Biochemist: The target is a nuclear transport factor 2 family protein from Brochothrix thermosphacta.

Target sequence: MTIQLPDSVRNYFQASNTYESDILLDCFVEDAIFDDIGTIYTGRVAIKNHLVQENNDLNTHTSILKGVKVKDDYLVTAKVSGDFAGSPINFNFLFTTKNEKISKIKISLVD

Starting antibody Fv: VH: EVQLVESGGGLVQPGGSLRLSCAASGFTNSDYIMHWVRQAPGKGLEWVAYIFPRVSNTSYADSVKGRFTISADTSKNTAYLQMNSLRAEDTAVYYCARHKTIFSLSEYYWGQGTLVTVSS VL: DIQMTQSPSSLSASVGDRVTITCRASQSIKRLLAWYQQKPGKAPKLLIYSANNLSSGVPSRFSGSRSGTDFTLTISSLQPEDFATYYCQQGRSDPYTFGQGTKVEIK

Here is the predicted structure of the unmutated complex.
Amino acid sequence: MTIQLPDSVRNYFQASNTYESDILLDCFVEDAIFDDIGTIYTGRVAIKNHLVQENNDLNTHTSILKGVKVKDDYLVTAKVSGDFAGSPINFNFLFTTKNEKISKIKISLVD
Amino acid sequence: EVQLVESGGGLVQPGGSLRLSCAASGFTNSDYIMHWVRQAPGKGLEWVAYIFPRVSNTSYADSVKGRFTISADTSKNTAYLQMNSLRAEDTAVYYCARHKTIFSLSEYYWGQGTLVTVSS
Amino acid sequence: DIQMTQSPSSLSASVGDRVTITCRASQSIKRLLAWYQQKPGKAPKLLIYSANNLSSGVPSRFSGSRSGTDFTLTISSLQPEDFATYYCQQGRSDPYTFGQGTKVEIK
């Protein structure tokens, strides 16, 4: 069952698939934190640069499978495909929002 | 602390079989992509195979296709390389390697290697 | 299959020298190239990932660059511990091929 996701979270996935850097940048608060399976990126410019570079290098496409609210956060399960060993892979994206923008994303493997 | 320990190397005759093991420890998630890479004496590195146990996805170098099988036992946090129909050119140190992260852009933890010698 | 042509196959250098090693991919691999250092009897050690990112704990005298399908590893001031064999590896698609290696020897 997929709940209604905040605009910032939906725009994140849309911009990730279209590689639209301006839209992706606007999804985040200025001091956002992106935890990419243990690698930490701080600040929305650093996050946007990392995401755009990684998505282009790997030709990624992300398909949302489900989204649920967990306390004050949003847990999105999505399938990521691309030019990497073991593709496709399902991931959990845990989004924390602040002022209707993303303040933190934590990516982990689906158990 | 992340550790990878290979075992199962040794001397085997051409046409024989051998199974290598790569035991992993120090990971919070053992379900990462595992590679085998080999190096013949005095030669360069050659990628052999990978497995992603979560989805049972595998790939092999052409030089070993049909003869080698990579597998994993996630309950033992161990990957295996079953080597059949061994040839002299398979003589090498065999390293196992694991991605540091799922999207590892060639970032690996490496084992110390185990020697396989194929000789009469 | 993507071929990685590494050059030179060997070089001699003195401590303090600037050393460059190149790899050329037979087709686009974007930035998906790693550089490894290997000493005799040891497993390879990652130096550079994604063409120009320094791996954790690697000295800043190592750097990587890319121009199209041409990739360069640079050691700005060679140290005694840098005498080793260096390999590139493409990460774009299986088989994940390596270059032939470059042996850096003391002059």

Structural biologist: All structures and binding effects here are predicted by a model, and none is an experimental finding.

Biochemist: Numbering sequentially along each chain, take isoleucine in place of VH Val55, methionine in place of VH Phe103, serine in place of VL Arg31 and tyrosine in place of VL Asn53.

Structural biologist: The modelled interface improves, and this variant becomes the incumbent. The pose shifts. In CDR-H3, Met103 keeps the phenylalanine's contacts with target Phe84 and Phe91, exchanging Ile37 and Val80 for Leu58. VH Ile55 reaches target Gly86. VL Ser31 gives up a salt bridge to target Asp57 but hydrogen-bonds to it through its own backbone. VL Tyr53 lies against target Tyr41 and bonds to the His50 backbone, where asparagine made no lasting contact. The credit cannot be divided among these mutations.

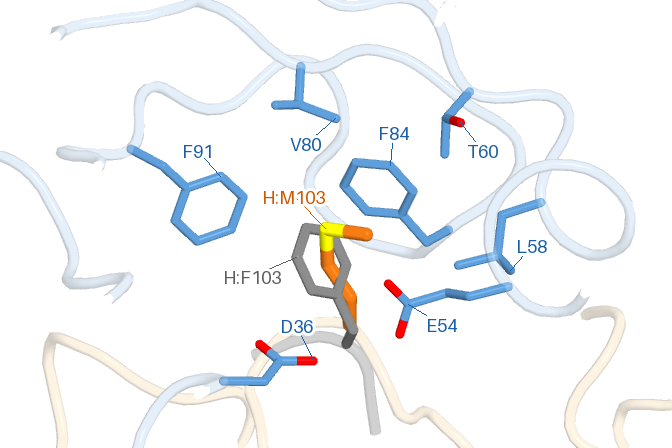
Methionine (orange) in place of VH Phe103 (gray), with target residues (blue) including Leu58, Phe84 and Phe91. Dashes in these pictures mark polar contacts in a single prediction; the text counts only contacts that most of the models share.

Biochemist: What about tyrosine in place of VH Arg54, with serine in place of VL Tyr53?

Structural biologist: That is expected to reduce affinity, so the incumbent stays. VH Tyr54 touches target Val110 without arginine's hydrogen bond to its backbone. VL Ser53 only grazes target Gln53, losing both Tyr41 and His50, probably because it is too short. Either loss could matter.

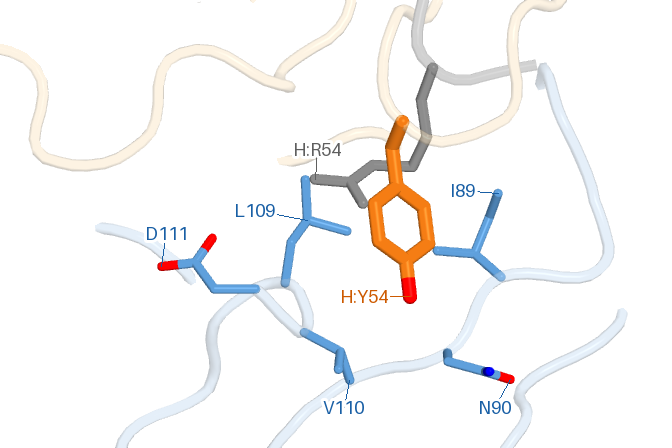
Tyrosine in place of VH Arg54, near target Leu109, Val110 and Asp111.

Biochemist: And asparagine in place of VL Leu32, alone?

Structural biologist: It is predicted to be severely damaging and is dropped. This CDR-L1 leucine rests against target Asp57 and Leu58. Asparagine adds a hydrogen bond to the Asp57 backbone but loses Leu58, and VL Tyr49 loses its bond to target Tyr41. I infer that the site prefers a nonpolar group, since burying an amide can cost more than a hydrogen bond repays.

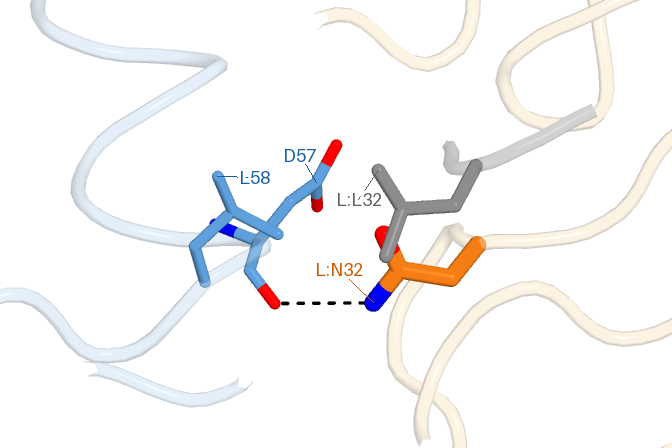
Asparagine in place of VL Leu32, beside target Asp57 and Leu58.

Biochemist: Suppose VH has phenylalanine in place of Tyr32 and proline in place of Ile102.

Structural biologist: The pair is predicted to be advantageous and is carried forward. VH Phe32 keeps target Ile37 and adds Leu109. VH Pro102 sits against target Ile89 and Leu109, whereas isoleucine touched Phe91. Both suit a hydrophobic surface, and proline may also stiffen CDR-H3. Nearby, VH Lys100 gains a hydrogen bond to target Thr39.

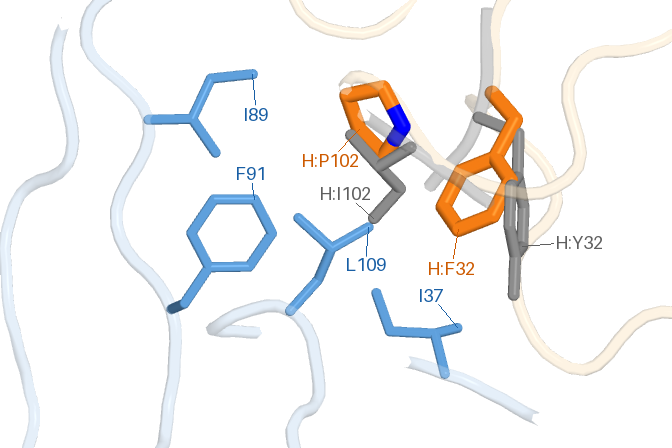
Proline in place of VH Ile102 and phenylalanine in place of VH Tyr32, with target Ile37, Ile89, Phe91 and Leu109.

Biochemist: Now tyrosine in place of VH Phe32 and, in VL, asparagine in place of Ser50, phenylalanine in place of Tyr53 and tyrosine in place of Arg92?

Structural biologist: The modelled interface deteriorates sharply, and none is kept. VL Asn50 preserves the backbone bond to target Gln53. VL Phe53 still touches target Tyr41 and His50 but has no hydroxyl to bond with the latter's backbone. VL Tyr92 forfeits the salt bridge to target Asp83, and VH Tyr32 leaves Ile37 and Leu109. The losses may well add up.

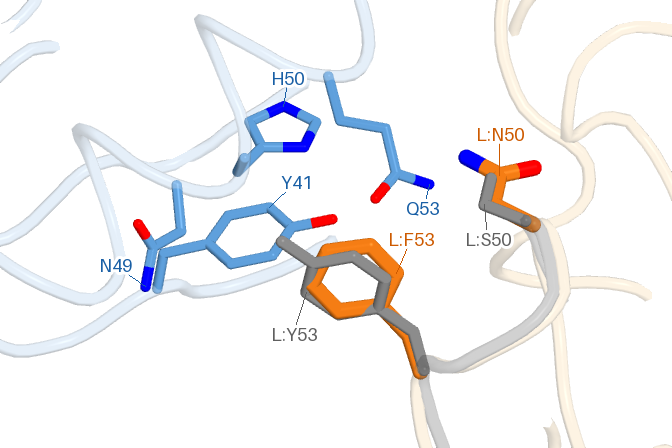
Phenylalanine in place of VL Tyr53 and asparagine in place of VL Ser50, near target Tyr41, His50 and Gln53.

Biochemist: How does leucine fare in place of both VH Phe32 and VH Tyr50?

Structural biologist: It is predicted to be tolerated, without displacing the incumbent. Neither leucine holds a target contact. VH Tyr50 only brushed target Ala85, so little is lost there. VH Phe32's packing against target Ile37 and Leu109 is apparently dispensable too.

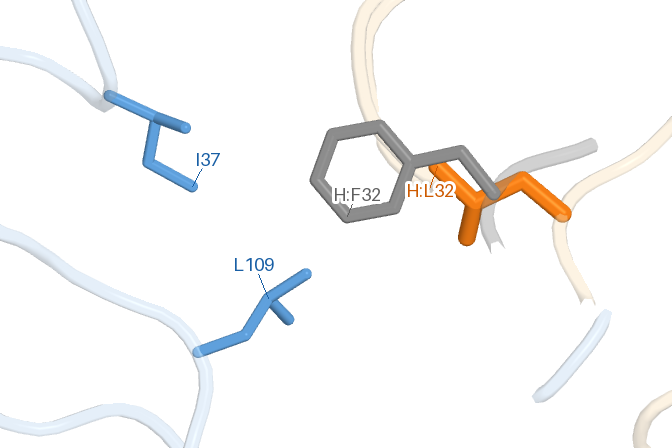
Leucine in place of VH Phe32, with target Ile37 and Leu109.

Biochemist: Threonine in place of VH Ile55?

Structural biologist: By the model, it is about as likely to bind, and isoleucine stays. The smaller, more polar threonine loses touch with target Gly86, which suggests that this CDR-H2 contact contributes little.

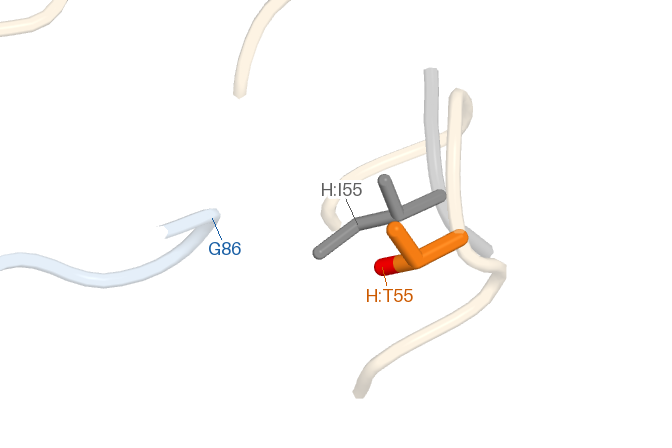
Threonine in place of VH Ile55, near target Gly86.

Biochemist: Consider serine in place of VH Arg54, aspartate in place of VH Pro102, phenylalanine in place of VH Leu105 and leucine in place of VL Arg92.

Structural biologist: That variant is far less likely to bind, by the model, and is discarded. It has no reliable placement on the target, so its contacts are unknown. It removes arginines that pair with target Asp111 and Asp83, puts a charge where proline meets target Ile89 and Leu109, and adds bulk where leucine meets Leu58 and Phe84. Any of these could be responsible.

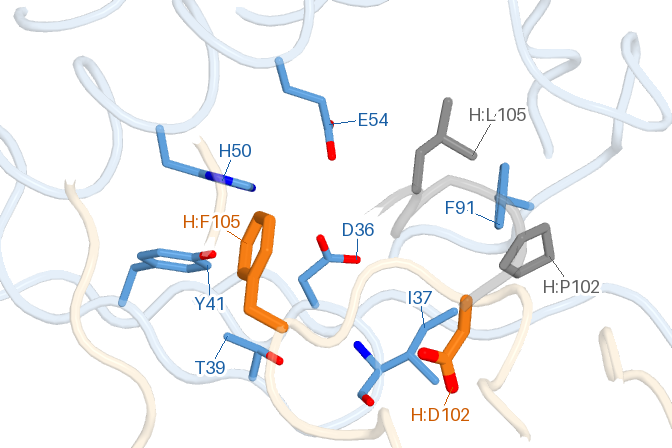
Phenylalanine in place of VH Leu105 and aspartate in place of VH Pro102, laid onto the earlier design's pose near target Asp36, Ile37, Glu54 and Phe91.

Biochemist: What does glutamine do in place of VH His99?

Structural biologist: It is expected to enhance affinity and joins the incumbent. Neither residue makes a lasting target contact, and VL Lys30 actually loses a hydrogen bond to target Asn59. The contacts do not explain the gain, though an effect on the shape of CDR-H3 is conceivable.

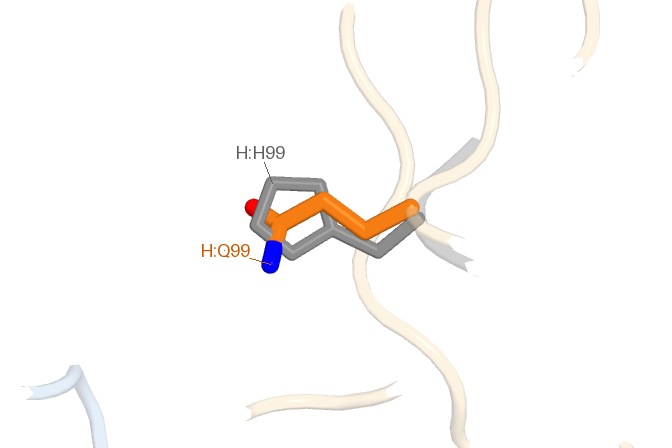
Glutamine in place of VH His99, with no target residue close enough to draw.

Biochemist: And leucine in place of both VH Lys100 and VH Glu107?

Structural biologist: The modelled interface is neither better nor worse, so we keep the incumbent. Lysine touched target Gly38 and hydrogen-bonded to Thr39, while VH Leu100 just skims Ile37 and Thr39. VH Leu107 loses glutamate's faint contact with Thr39. These polar contacts seem optional.

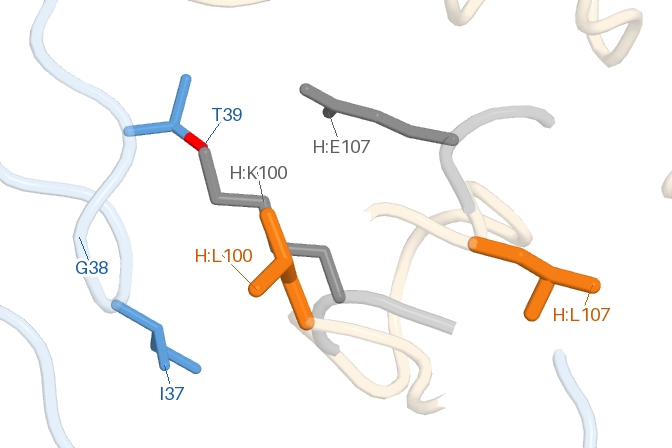
Leucines in place of VH Lys100 and Glu107, near target Ile37, Gly38 and Thr39.

Biochemist: Take asparagine in place of both VH Phe32 and VH Lys100, valine in place of VH Arg54 and tryptophan in place of VL Asn52.

Structural biologist: Together they are predicted to be very damaging, and they go no further. VH Asn32 leaves the target's hydrophobic patch, VH Val54 cannot bond to the Val110 backbone, and VL Trp52 loses the hydrogen bond to target Gln53. VH Asn100 trades target Thr39 for a bond to the Ile37 backbone. Since VH 32 and 100 accept leucine, I suspect the other positions or the added polarity.

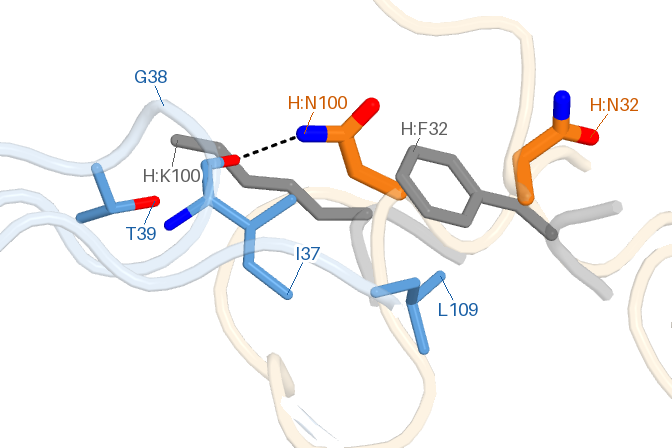
Asparagines in place of VH Lys100 and Phe32, with target Ile37, Thr39 and Leu109.

Biochemist: What of tyrosine in place of VH Arg54, lysine in place of both VH Thr101 and VH Leu105, and phenylalanine in place of VL Leu32?

Structural biologist: A large drop in affinity is expected, and the incumbent stands. Yet VH Lys101 forms a salt bridge with target Asp36, VH Lys105 bonds to the Asp83 backbone, and VL Phe32 retains Asp57 and Leu58. Against that, VH Tyr54 loses the bond to target Val110, and bonds to Thr39, Gln53 and Asp57 disappear elsewhere. Charges beside hydrophobic Ile37 and Phe84 may also be costly.

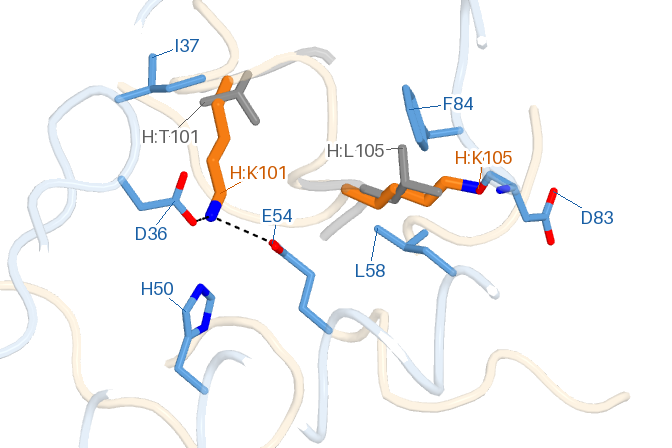
Lysines in place of VH Thr101 and Leu105, near target Asp36, Ile37, Asp83 and Phe84.

Biochemist: Phenylalanine in place of VH Met103, with isoleucine in place of VL Tyr49?

Structural biologist: The modelled interface deteriorates greatly, and both are rejected. Phenylalanine touches the same target residues as methionine: Glu54, Leu58, Val80, Phe84 and Phe91. Isoleucine loses the framework tyrosine's light contacts with target Thr39 and Tyr41, and VL Ser31 loses its backbone bond to Asp57. These changes hardly explain so large an effect. Flexible methionine may fit better, or the tyrosine may support its neighbours.

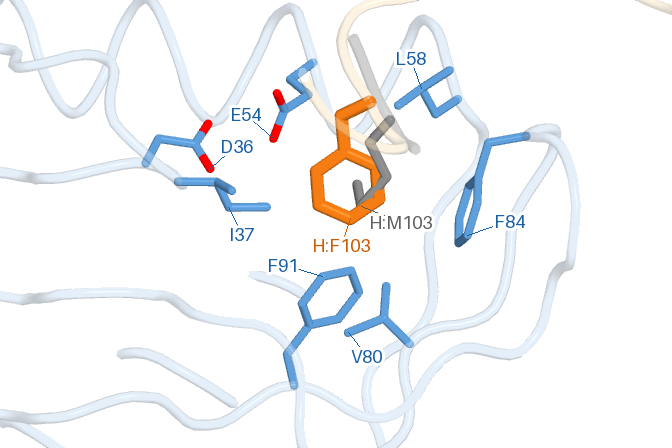
Phenylalanine in place of VH Met103, among target Glu54, Leu58, Val80, Phe84 and Phe91.

Biochemist: How about lysine in place of VH Tyr50 and valine in place of VL Leu32?

Structural biologist: Both are predicted to be tolerated, though neither is adopted. Lysine, like tyrosine, scarcely reaches target Ala85. Valine keeps target Asp57 but loses Leu58. Asparagine lost Leu58 too, so its polarity now looks the likelier reason for that earlier penalty.

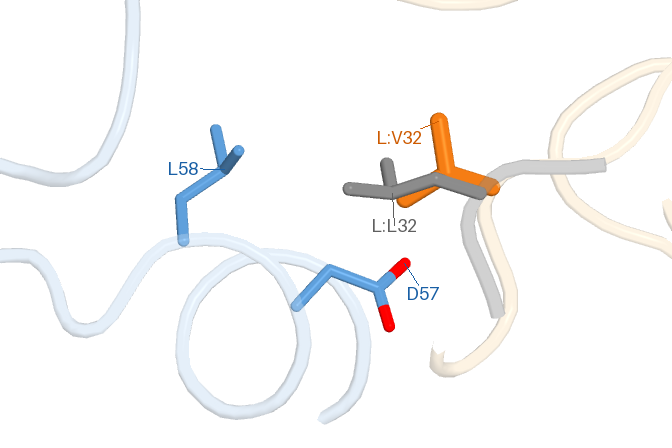
Valine in place of VL Leu32, beside target Asp57 and Leu58.

Biochemist: In VH, phenylalanine in place of Ile33 and leucine in place of Asn57?

Structural biologist: This variant is more likely to bind, by the model, and takes over as incumbent. Both new side chains press against target Ala85, which isoleucine only grazed and asparagine did not hold. Covering that small nonpolar residue plausibly outweighs the contacts lost by VH Phe52, Ile55 and Leu105.

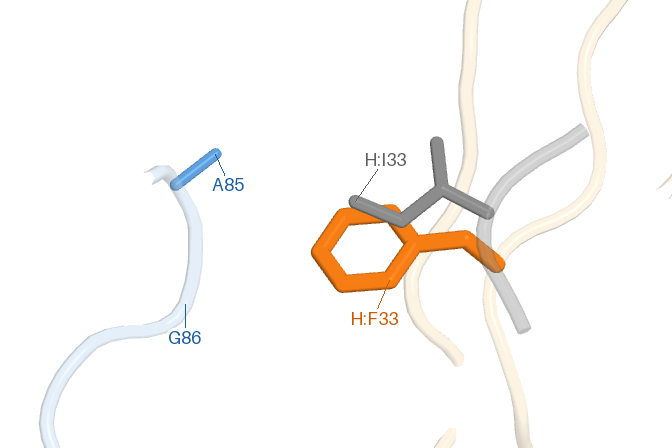
Phenylalanine in place of VH Ile33, near target Ala85 and Gly86.

Biochemist: Still in VH, take threonine in place of Ser30, isoleucine in place of Phe33, tryptophan in place of Phe52 and alanine in place of Leu105.

Structural biologist: The combination is expected to reduce affinity and is set aside. VH Ile33 loses target Ala85. VH Trp52 reaches that residue while keeping Gly86 and Ile89, but evidently does not rescue the variant. VH positions 30 and 105 have no steady contact before or after, so I suspect the missing phenylalanine or the bulkier tryptophan.

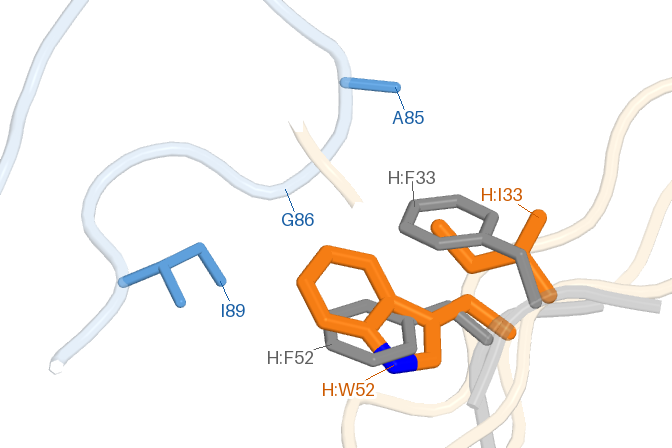
Tryptophan in place of VH Phe52 and isoleucine in place of VH Phe33, with target Ala85, Gly86 and Ile89.

Biochemist: Alanine in place of both VH Pro53 and VH Leu105?

Structural biologist: Predicted binding is essentially unchanged, as is the incumbent. Neither position holds the target with either residue, although VH Ile55 regains target Gly86. This makes VH Ala105 an unlikely culprit in the preceding variant.

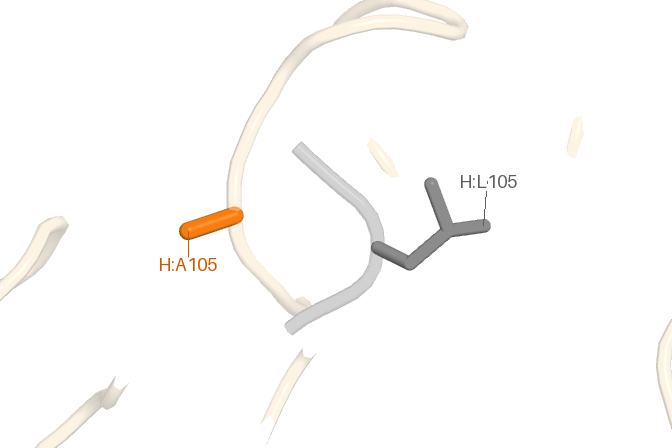
Alanine in place of VH Leu105, with the old binder laid onto the new pose and no target residue close enough to draw.

Biochemist: And aspartate in place of VH Ser56, with leucine in place of VH Lys100?

Structural biologist: They are predicted to be tolerated but bring no gain, and are not kept. VH position 56 stays clear of the target, and leucine brushes target Ile37 as lightly as lysine does. Both sites appear peripheral.

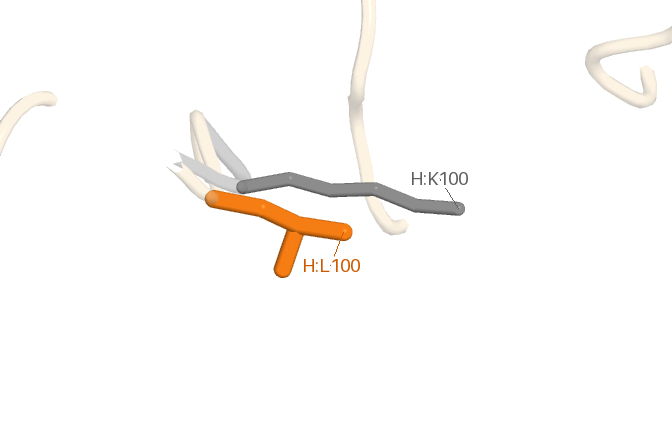
Leucine in place of VH Lys100, with no target residue close enough to draw.

Biochemist: Which design comes out best overall?

Structural biologist: The incumbent with VH Phe32, Phe33, Ile55, Leu57, Gln99, Pro102 and Met103, plus VL Ser31 and Tyr53. It is predicted to be far more likely to bind than the starting Fv, with a confidently modelled interface.

Final sequence: VH: EVQLVESGGGLVQPGGSLRLSCAASGFTNSDFFMHWVRQAPGKGLEWVAYIFPRISLTSYADSVKGRFTISADTSKNTAYLQMNSLRAEDTAVYYCARQKTPMSLSEYYWGQGTLVTVSS VL: DIQMTQSPSSLSASVGDRVTITCRASQSIKSLLAWYQQKPGKAPKLLIYSANYLSSGVPSRFSGSRSGTDFTLTISSLQPEDFATYYCQQGRSDPYTFGQGTKVEIK

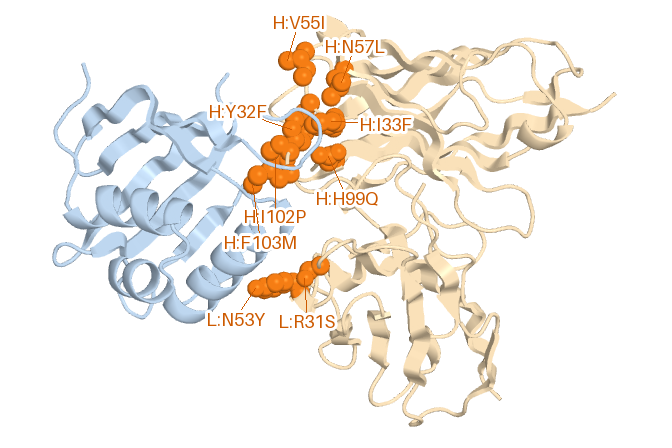
The final complex, with the target pale blue, the binder pale orange and side chains that differ from the start as orange spheres.

Biochemist: What does this target want from a binder?

Structural biologist: The predictions favor nonpolar packing from VH: flexible Met103 against target Leu58, Val80 and Phe84, compact Pro102 against Ile89 and Leu109, and Phe33, Phe52 and Leu57 over the stretch from Ala85 to Ile89. They also favor glutamine at VH 99, for reasons unclear.

From VL, they favor an aliphatic residue at 32, hydrogen bonds from Ser31 to target Asp57 and from Ser50 and Asn52 to Gln53, and tyrosines at 49 and 53 beside Tyr41. Most of these preferences come from combined mutations and remain inferences.

The clearest thing to avoid is asparagine at VL 32. The predictions also argue, less directly, against new charges at VH 101, 102 and 105, and against replacing VH Arg54 or VL Arg92. A new hydrogen bond or salt bridge is no guarantee of a better modelled interface.